Interviewer: The target is Ciliogenesis and planar polarity effector 2.

Target sequence: MSAPVTSLVSPGALISPEWYKTPEGREYLAGILRRNRRRIFGLLERPSLSPQQDPEMVSYKIYLAGKSGVGKTATVAKLAGIEVPPTHQETPGIQTTVLYWPAKLVQREKVIMFKLHFWDAGEQALKKFDHILPACKDKVDAVLFLFSFTDRSSFEDLPHLMSRVVESSESILRLVVGTKYDQTLHNEVPTRDIREFEHRWKVPVLMIRNVDGPRTPDGKALDGRAGIMEVAQFLNSICEHLWRHDQIAAGIYRPPDYTGEPKISFI

Starting minibinder: EERDFDLEFNKYVKNGFSSENFQELLNFLSKNVDNFYFYPDVDDDGHYFVYLRVHMFASEEDQKKFKEEFIELLKKFQ

This is the structural model for those sequences.
């Protein structure tokens, strides 16, 4: 990408939202699921690519912030396609998880393999060792601020959490993630409050149901293919925001003028 | 050529954790391995240690080089 086009208004989706459903996208994902026999850290571990697949690789460091019990570890487990721990146990230090997610750029017909490094640190470990938070933030590309839909106070604490973790002078992508999202369960954070938060703080809010994905018919294992379908839109959103933030910082697109929605005009 | 290695370390850290040695250890890990658990702790006698588990996909030569470099790095802090 050696010939940037500066001053362009940021377009709609930079990453094709449906490419993972195409024959090409399914071939990439099959290479991750079927040809990768390693299951040490989940289903989206390093893919076995064929010689004909030559995607550009990009790496991002992502820190998960949130109080104990909001579902940081469960969210990473869901995304990685591993079983969510049956009881909450706080991460005793720092745990990193790498996920590989293939996406296709809308304009360039280029496949990008996103290598996402998730950093999870337990709240008690953060209190016990002063140096954990600075290490998690070092060269971080994005912070995911987690709240739980079943815990109103975790949502109301978001502004304080955001100010404590990211200073206003820092150029770090901020995203909010609502965990324990369930379309059939009552939640404590209505959609109106989410929209008002997005408007006020200019931070996107994503949602995830961070429980075990579908199981194989015999019930003995997580179904990797069905599990990917449950997280694909979330991963596309993370990658879209990361890629857009990078392109803006590089001067290829200009920042959005308004609440993250471009002004539509007759130009 | 390249294959999976799953490595475990439990090592003491001389004089505890300073901001410099903590950051240097984590920078080395994040540069060289994909997935790791970095569990700093202190034992009942007040001695600082780290439990580390790493997964790397590498040649045997590169895995051996990683081990040698990590051990040398730890000696700087012991």
């Amino acid at each position: 990408m050696s010939a940037p086009v500066t001053s362009l208004v940021s377009p709609g989706a930079l990453i094709s939202p449906e490419w993972y459903k195409t024959p090409e996208g399914r071939e990439y994902l099959a290479g991750i699921l079927r040809r990768n026999r390693r299951r040490i850290f989940g289903l989206l571990e390093r893919p076995s690519l064929s010689p004909q697949q030559d995607p550009e690789m990009v790496s991002y460091k992502i820190y998960l912030a949130g109080k104990s019990g909001v579902g940081k570890t469960a969210t990473v487990a869901k995304l990685a396609g591993i079983e969510v721990p049956p009881t909450h146990q706080e991460t005793p230090g720092i745990q990193t998880t790498v996920l590989y997610w293939p996406a296709k750029l809308v304009q360039r017909e280029k496949v990008i393999m996103f290598k996402l490094h998730f950093w999870d640190a337990g709240e008690q470990a953060l209190k016990k060792f002063d140096h954990i938070l600075p290490a998690c933030k070092d060269k971080v590309d994005a912070v995911l601020f987690l709240f739980s839909f079943t815990d109103r106070s975790s949502f109301e604490d978001l502004p304080h959490l955001m100010s404590r973790v990211v200073e206003s002078s820092e150029s770090i992508l901020r995203l909010v993630v609502g965990t324990k999202y369930d379309q059939t369960l009552h939640n404590e954070v209505p959609t109106r409050d989410i929209r008002e938060f997005e408007h006020r703080w200019k931070v996107p809010v994503l949602m995830i149901r961070n429980v075990d994905g579908p199981r194989t018919p015999d019930g003995k294992a997580l179904d990797g293919r069905a599990g990917i379908m449950e997280v694909a839109q979330f991963l596309n959103s993370i990658c879209e925001h990361l890629w857009r933030h990078d392109q803006i910082a590089a001067g290829i697109y200009r920042p959005p003028d308004y609440t993250g929605e471009p002004k539509i005009s007759f130009i | 050529e390249e294959r999976d290695f799953d490595l475990e370390f439990n090592k003491y850290v001389k004089n505890g954790f300073s901001s410099e040695n903590f950051q240097e250890l984590l920078n080395f890990l994040s540069k060289n391995v994909d997935n790791f658990y970095f569990y700093p702790d202190v034992d009942d006698d007040g001695h600082y240690f780290v439990y580390l588990r790493v997964h790397m996909f590498a040649s045997e030569e590169d895995q051996k080089k990683f081990k040698e470099e990590f051990i040398e790095l730890l000696k700087k802090f012991q």

Every structure and outcome we discuss is computed, not measured.

How does the mutant F22T+L26V+H55M+F57D fare?

Designer: The modelled interface deteriorates. In the binder's helix, Thr22 gives up the phenylalanine's hydrophobic contacts with target Ile94 and Ile132, while Val26 shifts from Ile94 to Trp119. On the third strand, Met55 loses target Ile40 and Phe41. Asp57 gains salt bridges to target Arg35 and Arg37, apparently too little compensation.

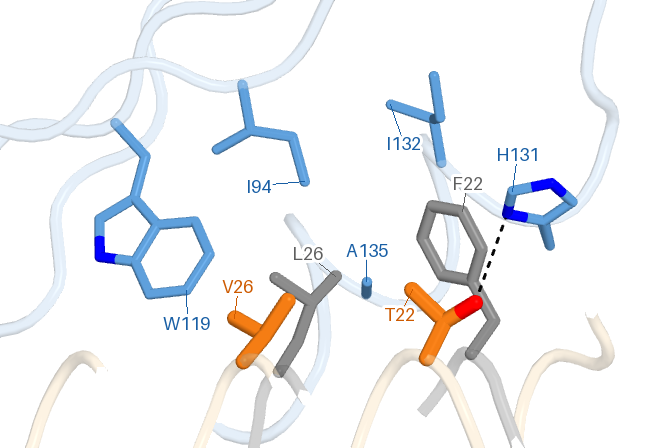
F22T and L26V near target Ile94, Trp119 and His131, with old side chains gray, new ones orange and target residues blue. Only one of the repeated predictions is pictured each time, with dashes for its possible hydrogen bonds; the discussion ignores those that don't recur across predictions.

Interviewer: What about D34N+N35S+Y37L+H55Y?

Designer: The calculation disfavors it. The binder's second strand pairs with the target's strand from Ile94 to Val98. There, neutral Asn34 forfeits salt bridges to target Arg46 and Lys115, and Ser35 hydrogen-bonds to the backbone of Thr96 instead of Val98. Leu37 keeps target Gln95, and Tyr55 bonds to Glu45.

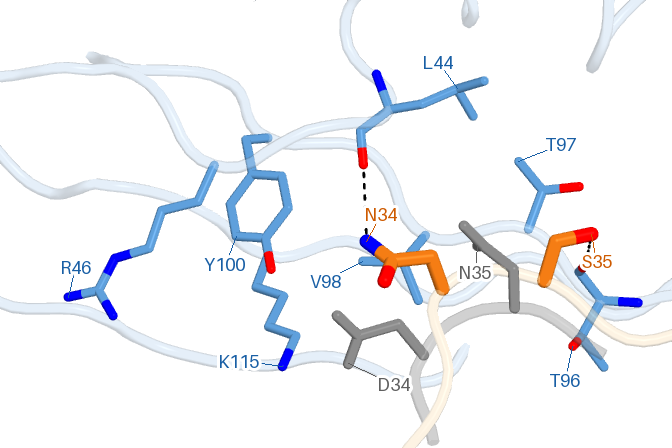
D34N and N35S beside target Arg46, Thr96, Val98 and Lys115.

Interviewer: And D6Q+S19H+Y39W+V42S?

Designer: This is expected to reduce affinity. His19, in the helix, gains a hydrogen bond to target His131, but Trp39 on the pairing strand keeps only Pro92 of the target's Pro92–Gly93 loop. Binder Asp34 also loses contacts. Positions 6 and 42 contribute little either way.

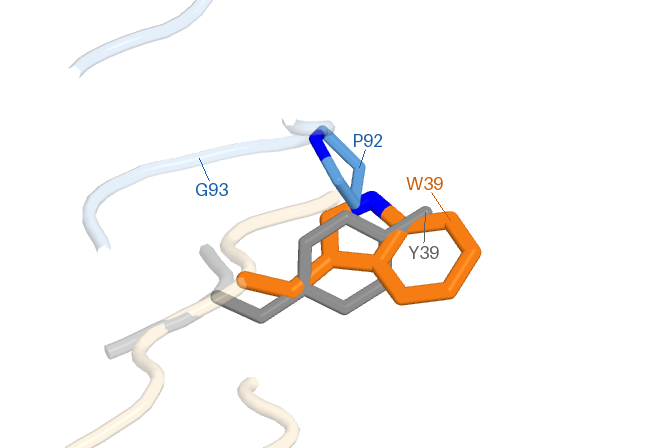
Y39W at target Pro92 and Gly93.

Interviewer: What happens with Q23R+L26K+F36H+F38I?

Designer: The modelled interface deteriorates sharply. No reliable bound arrangement emerges, so the new contacts are unknown. The edits put positive charges in the helix and remove the strand phenylalanines that covered target Ile94, Thr96 and Trp119, plausibly stripping away hydrophobic support.

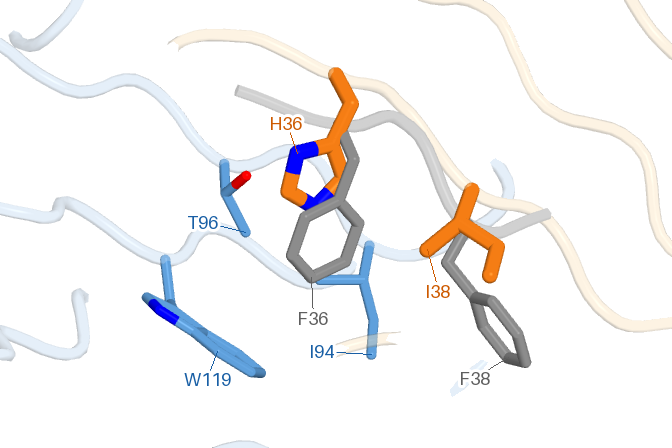
F36H and F38I with target Ile94, Thr96 and Trp119.

Interviewer: How about N27Y+Y39I+P40I?

Designer: It is strongly disfavored by the calculation. Tyr27 finds no lasting partner, and its helix neighbor Gln23 loses a hydrogen bond to target Asp138. Ile39 loses target Gly93, Ile40 keeps Phe129, and binder Phe38 slips off Ile94. These scattered losses suggest a shifted fit.

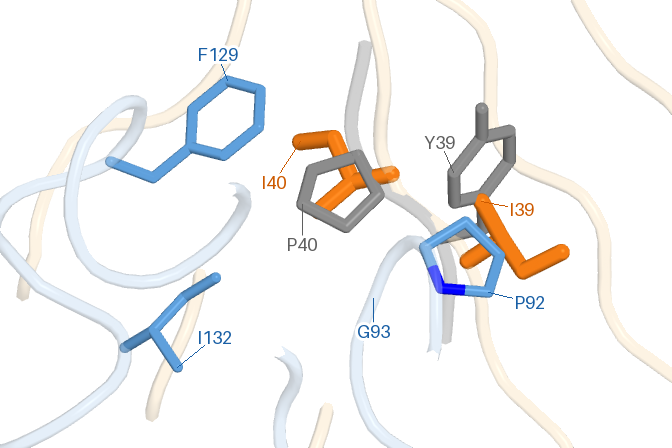
Y39I and P40I near target Pro92, Gly93 and Phe129.

Interviewer: What does N27Y+S30L+D34W+D41E do?

Designer: It is expected to reduce affinity greatly. Leu30 in the helix reaches target Trp119, and Glu41 preserves the salt bridge to Lys128. Bulky Trp34 trades salt bridges for contact with target Glu45, Arg46, Val98 and Tyr100. Tyr27 again accompanies loss of the bond to target Asp138. Added bulk may not repay lost polar interactions.

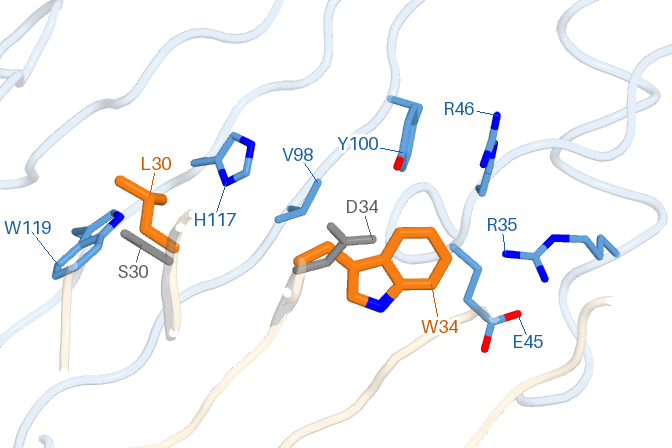
D34W and S30L among target Arg46, Val98, Tyr100 and Trp119.

Interviewer: And N35M+Y39R+D41N, all on the pairing strand?

Designer: The calculation disfavors this mutant. Met35 still touches target Phe41, but lacks the amide that suits bonding to Val98's backbone. Arg39 loses target Gly93, and uncharged Asn41 cannot keep the salt bridge to Lys128.

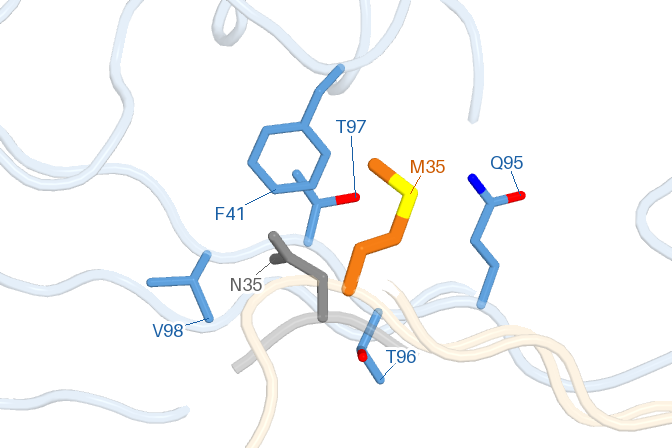
N35M beside target Phe41 and Val98.

Interviewer: Where does S18T+D34N+N35S+F36H land?

Designer: The modelled interface deteriorates substantially. Asn34 exchanges its salt bridges for hydrogen bonds to target Glu45 and Val98, while Ser35 loses its own bond to Val98. His36 still pairs with target Thr96 but leaves Trp119, perhaps being too polar for that surface. Thr18, in a loop, stays unengaged.

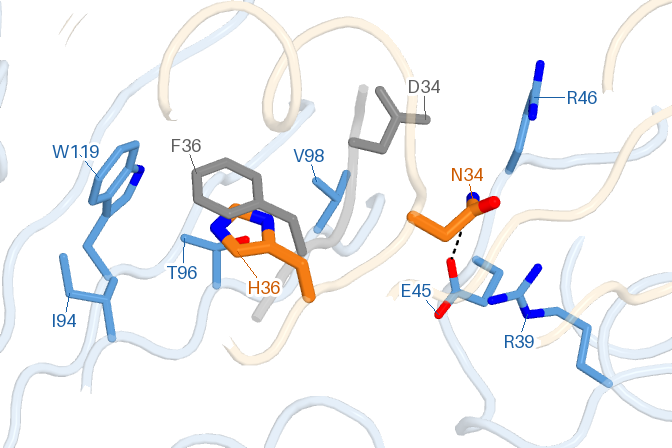
D34N and F36H with target Glu45, Thr96, Val98 and Trp119.

Interviewer: What about D6E+N27L+F38Y?

Designer: Predicted affinity is essentially unchanged, so the starting design remains the current lead. Tyr38 keeps the ring against target Ile94 and adds a hydrogen bond to His131, which suits its hydroxyl. Glu6 and Leu27 add little, and binder Gln23 loses target Asp138. Gain and loss may cancel.

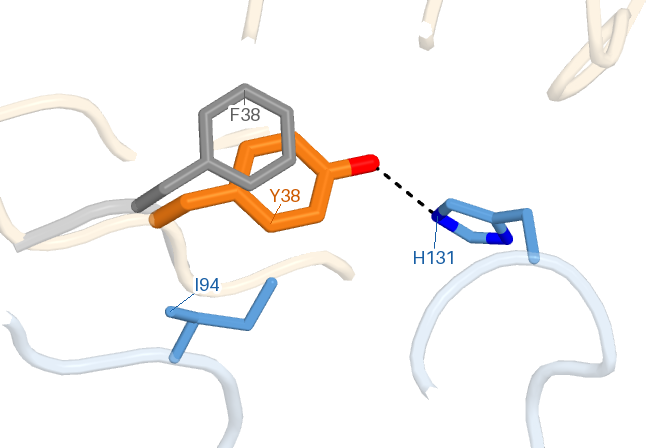
F38Y with target Ile94 and His131.

Interviewer: And S19A+F36H+D41L+H55V?

Designer: Affinity is expected to fall. Ala19 rests against target His131, and this time His36 retains both Thr96 and Trp119. However, Leu41 abandons the salt bridge to target Lys128, and the smaller Val55 no longer reaches Ile40 or Phe41.

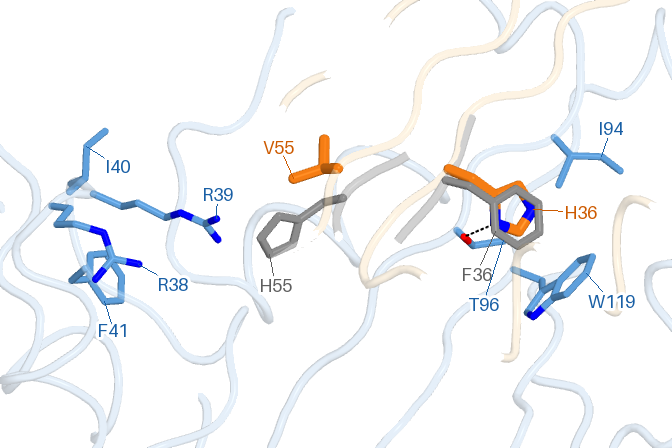
F36H and H55V near target Ile40, Phe41, Thr96 and Trp119.

Interviewer: How does D34Q+Y37T+Y39M compare?

Designer: The calculation disfavors it. Gln34 pairs with target Val98 through the backbone but has no salt bridges. Thr37 only grazes target Gln95, and Met39 loses Gly93. The broad tyrosine rings probably cover this stretch better.

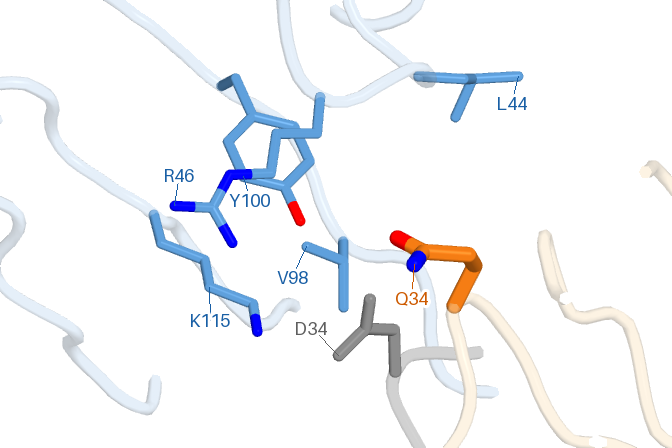
D34Q near target Arg46, Val98 and Lys115.

Interviewer: What about N35L+F36E+F38L+F57N?

Designer: A large drop in affinity is predicted. Glu36 and Leu38 keep their backbone bonds to target Thr96 and Ile94 but lose the rings' side-chain contacts. Leu35 moves from target Phe41 and Val98 to Thr96 and Trp119, and Asn57 engages nothing. Backbone pairing alone seems insufficient.

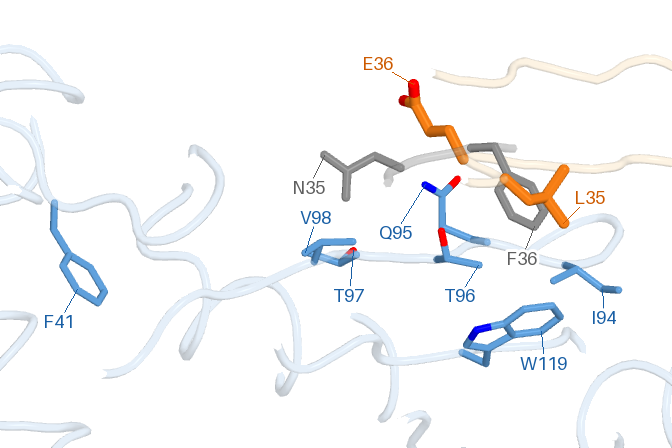
F36E and N35L along target Ile94, Thr96, Val98 and Trp119.

Interviewer: And D4R+D6E+Y37E+P40Y?

Designer: The modelled interface deteriorates. On the first strand, the charge reversal at position 4 switches its salt bridge from target Arg38 to Glu45, while Glu6 stays uninvolved. Glu37 only brushes target Gln95. Tyr40 keeps target Phe129, but binder Tyr48 loses it, possibly crowded out, and Phe38 loses Ile94.

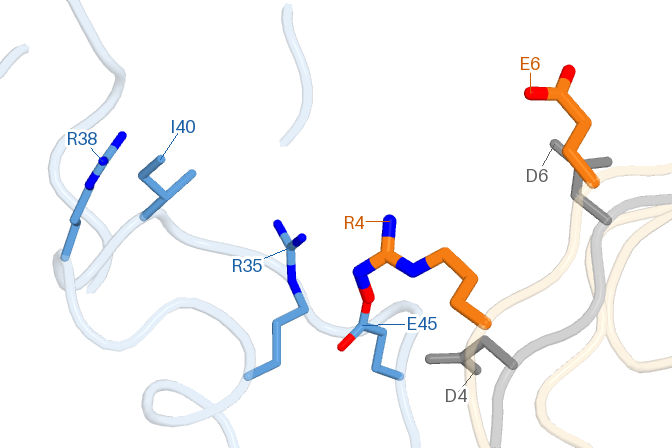
D4R and D6E near target Arg38 and Glu45.

Interviewer: What follows from F17A+N35F+F36V?

Designer: It is heavily disfavored, and the calculation cannot place the binder with any certainty. The edits remove a loop ring that met target Phe129, the amide that bonded to Val98 and the ring against Trp119. Any of these could matter.

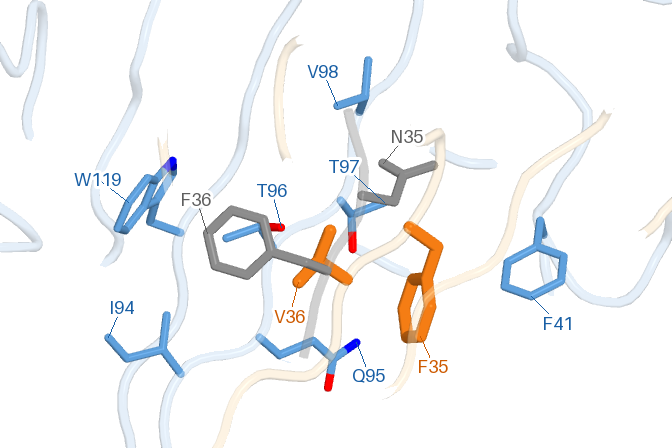
F36V and N35F with target Thr96, Val98 and Trp119.

Interviewer: How about D4R+F38I+Y39P+P40I?

Designer: This is expected to reduce affinity. Arg4 finds no salt bridge here, Ile38 keeps only backbone pairing with target Ile94, and Pro39 loses Gly93. Ile40 adds target Ile132 to Phe129, which apparently does not offset removing the neighboring rings.

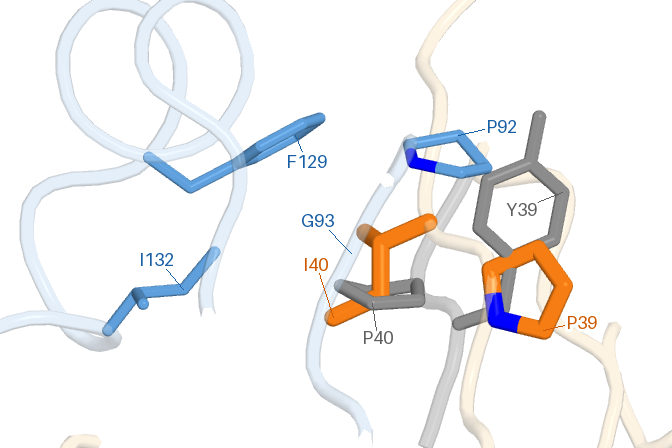
P40I and Y39P beside target Pro92, Gly93, Phe129 and Ile132.

Interviewer: What does D4W+Q23I+F38Y give?

Designer: The modelled interface improves, and this becomes the current lead. Trp4 trades the salt bridge with target Arg38 for contact with Glu45. Ile23 lies against Pro134 and Ala135, a nonpolar patch of target helix, while binder Asn27 takes over the hydrogen bond to Asp138. Tyr38 again bonds to target His131. Binder Phe22 and Leu26 lose target Ile132 and Ile94, respectively. No edit can be credited alone.

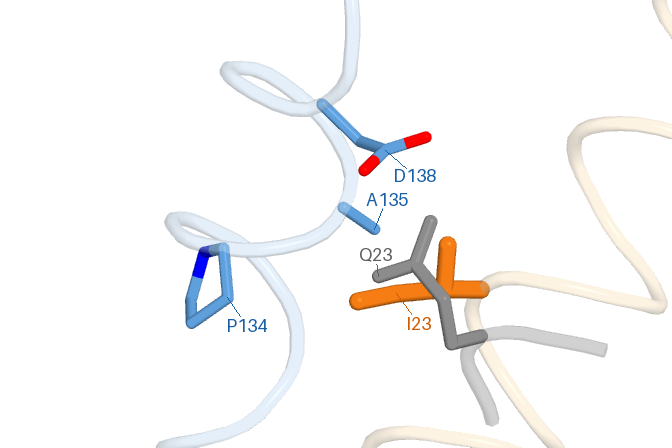
Q23I against target Pro134, Ala135 and Asp138.

Interviewer: And F22T+L26T+D34N+F57Y on that lead?

Designer: It is favored by the calculation and carried forward. The smaller Thr22 and Thr26 keep their predecessors' contacts with target His131 and Trp119. Asn34 trades the salt bridge to target Arg46 for backbone pairing with Val98, and Tyr57 hydrogen-bonds to Arg35, where phenylalanine only made contact. Binder Trp4 gains a bond to target Glu45, and Pro40 reaches Ile132. F22T and D34N also appeared in disfavored mutants, so their effect may depend on the accompanying edits.

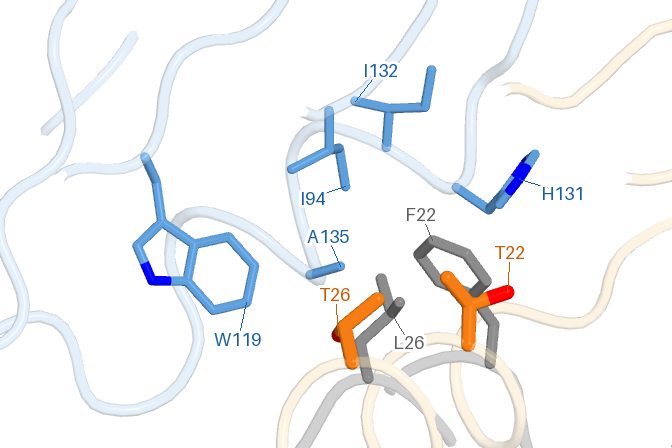
L26T and F22T near target Trp119 and His131.

Interviewer: Which design is best overall?

Designer: That one, carrying D4W+F22T+Q23I+L26T+D34N+F38Y+F57Y. It is expected to enhance affinity greatly over the start, and its interface is confidently modelled.

Final sequence: EERWFDLEFNKYVKNGFSSENTIELTNFLSKNVNNFYYYPDVDDDGHYFVYLRVHMYASEEDQKKFKEEFIELLKKFQ

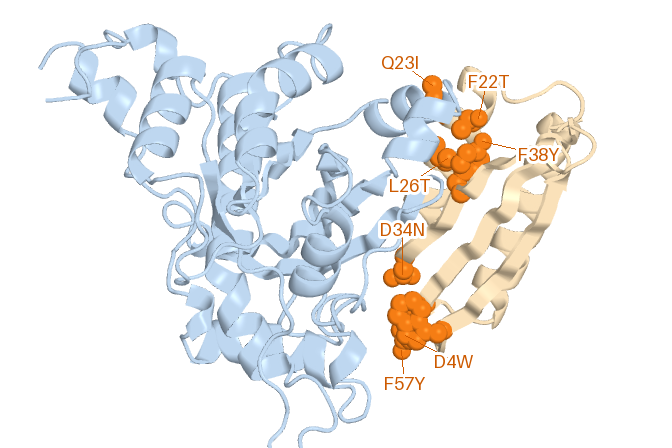
The final complex, with the target pale blue, the binder pale orange and side chains that differ from the start as orange spheres.

Interviewer: So what does this target want from a binder?

Designer: The predictions favor a strand paired with target Ile94, Thr96 and Val98 and lined with aromatic rings. Binder Phe36 covers target Trp119, Tyr37 meets Gln95, Tyr38 spans Ile94 and His131, and Tyr39 lies over Pro92 and Gly93. Polar anchors flank them: Asn35 for target Val98's backbone and Asp41 for Lys128.

Around target Phe129, they favor keeping binder Phe17, Pro40 and Tyr48. In the helix, nonpolar Ile23 suits target Pro134 and Ala135, with Asn27 bonding to Asp138. At the edge, binder Trp4 and Tyr57 offer hydrogen bonds to target Glu45 and Arg35.

The predictions argue against replacing the strand's rings with small or charged residues, removing Asn35's amide or Asp41's charge, and putting tyrosine at position 27. Since every mutant combined several edits, these preferences remain inferences.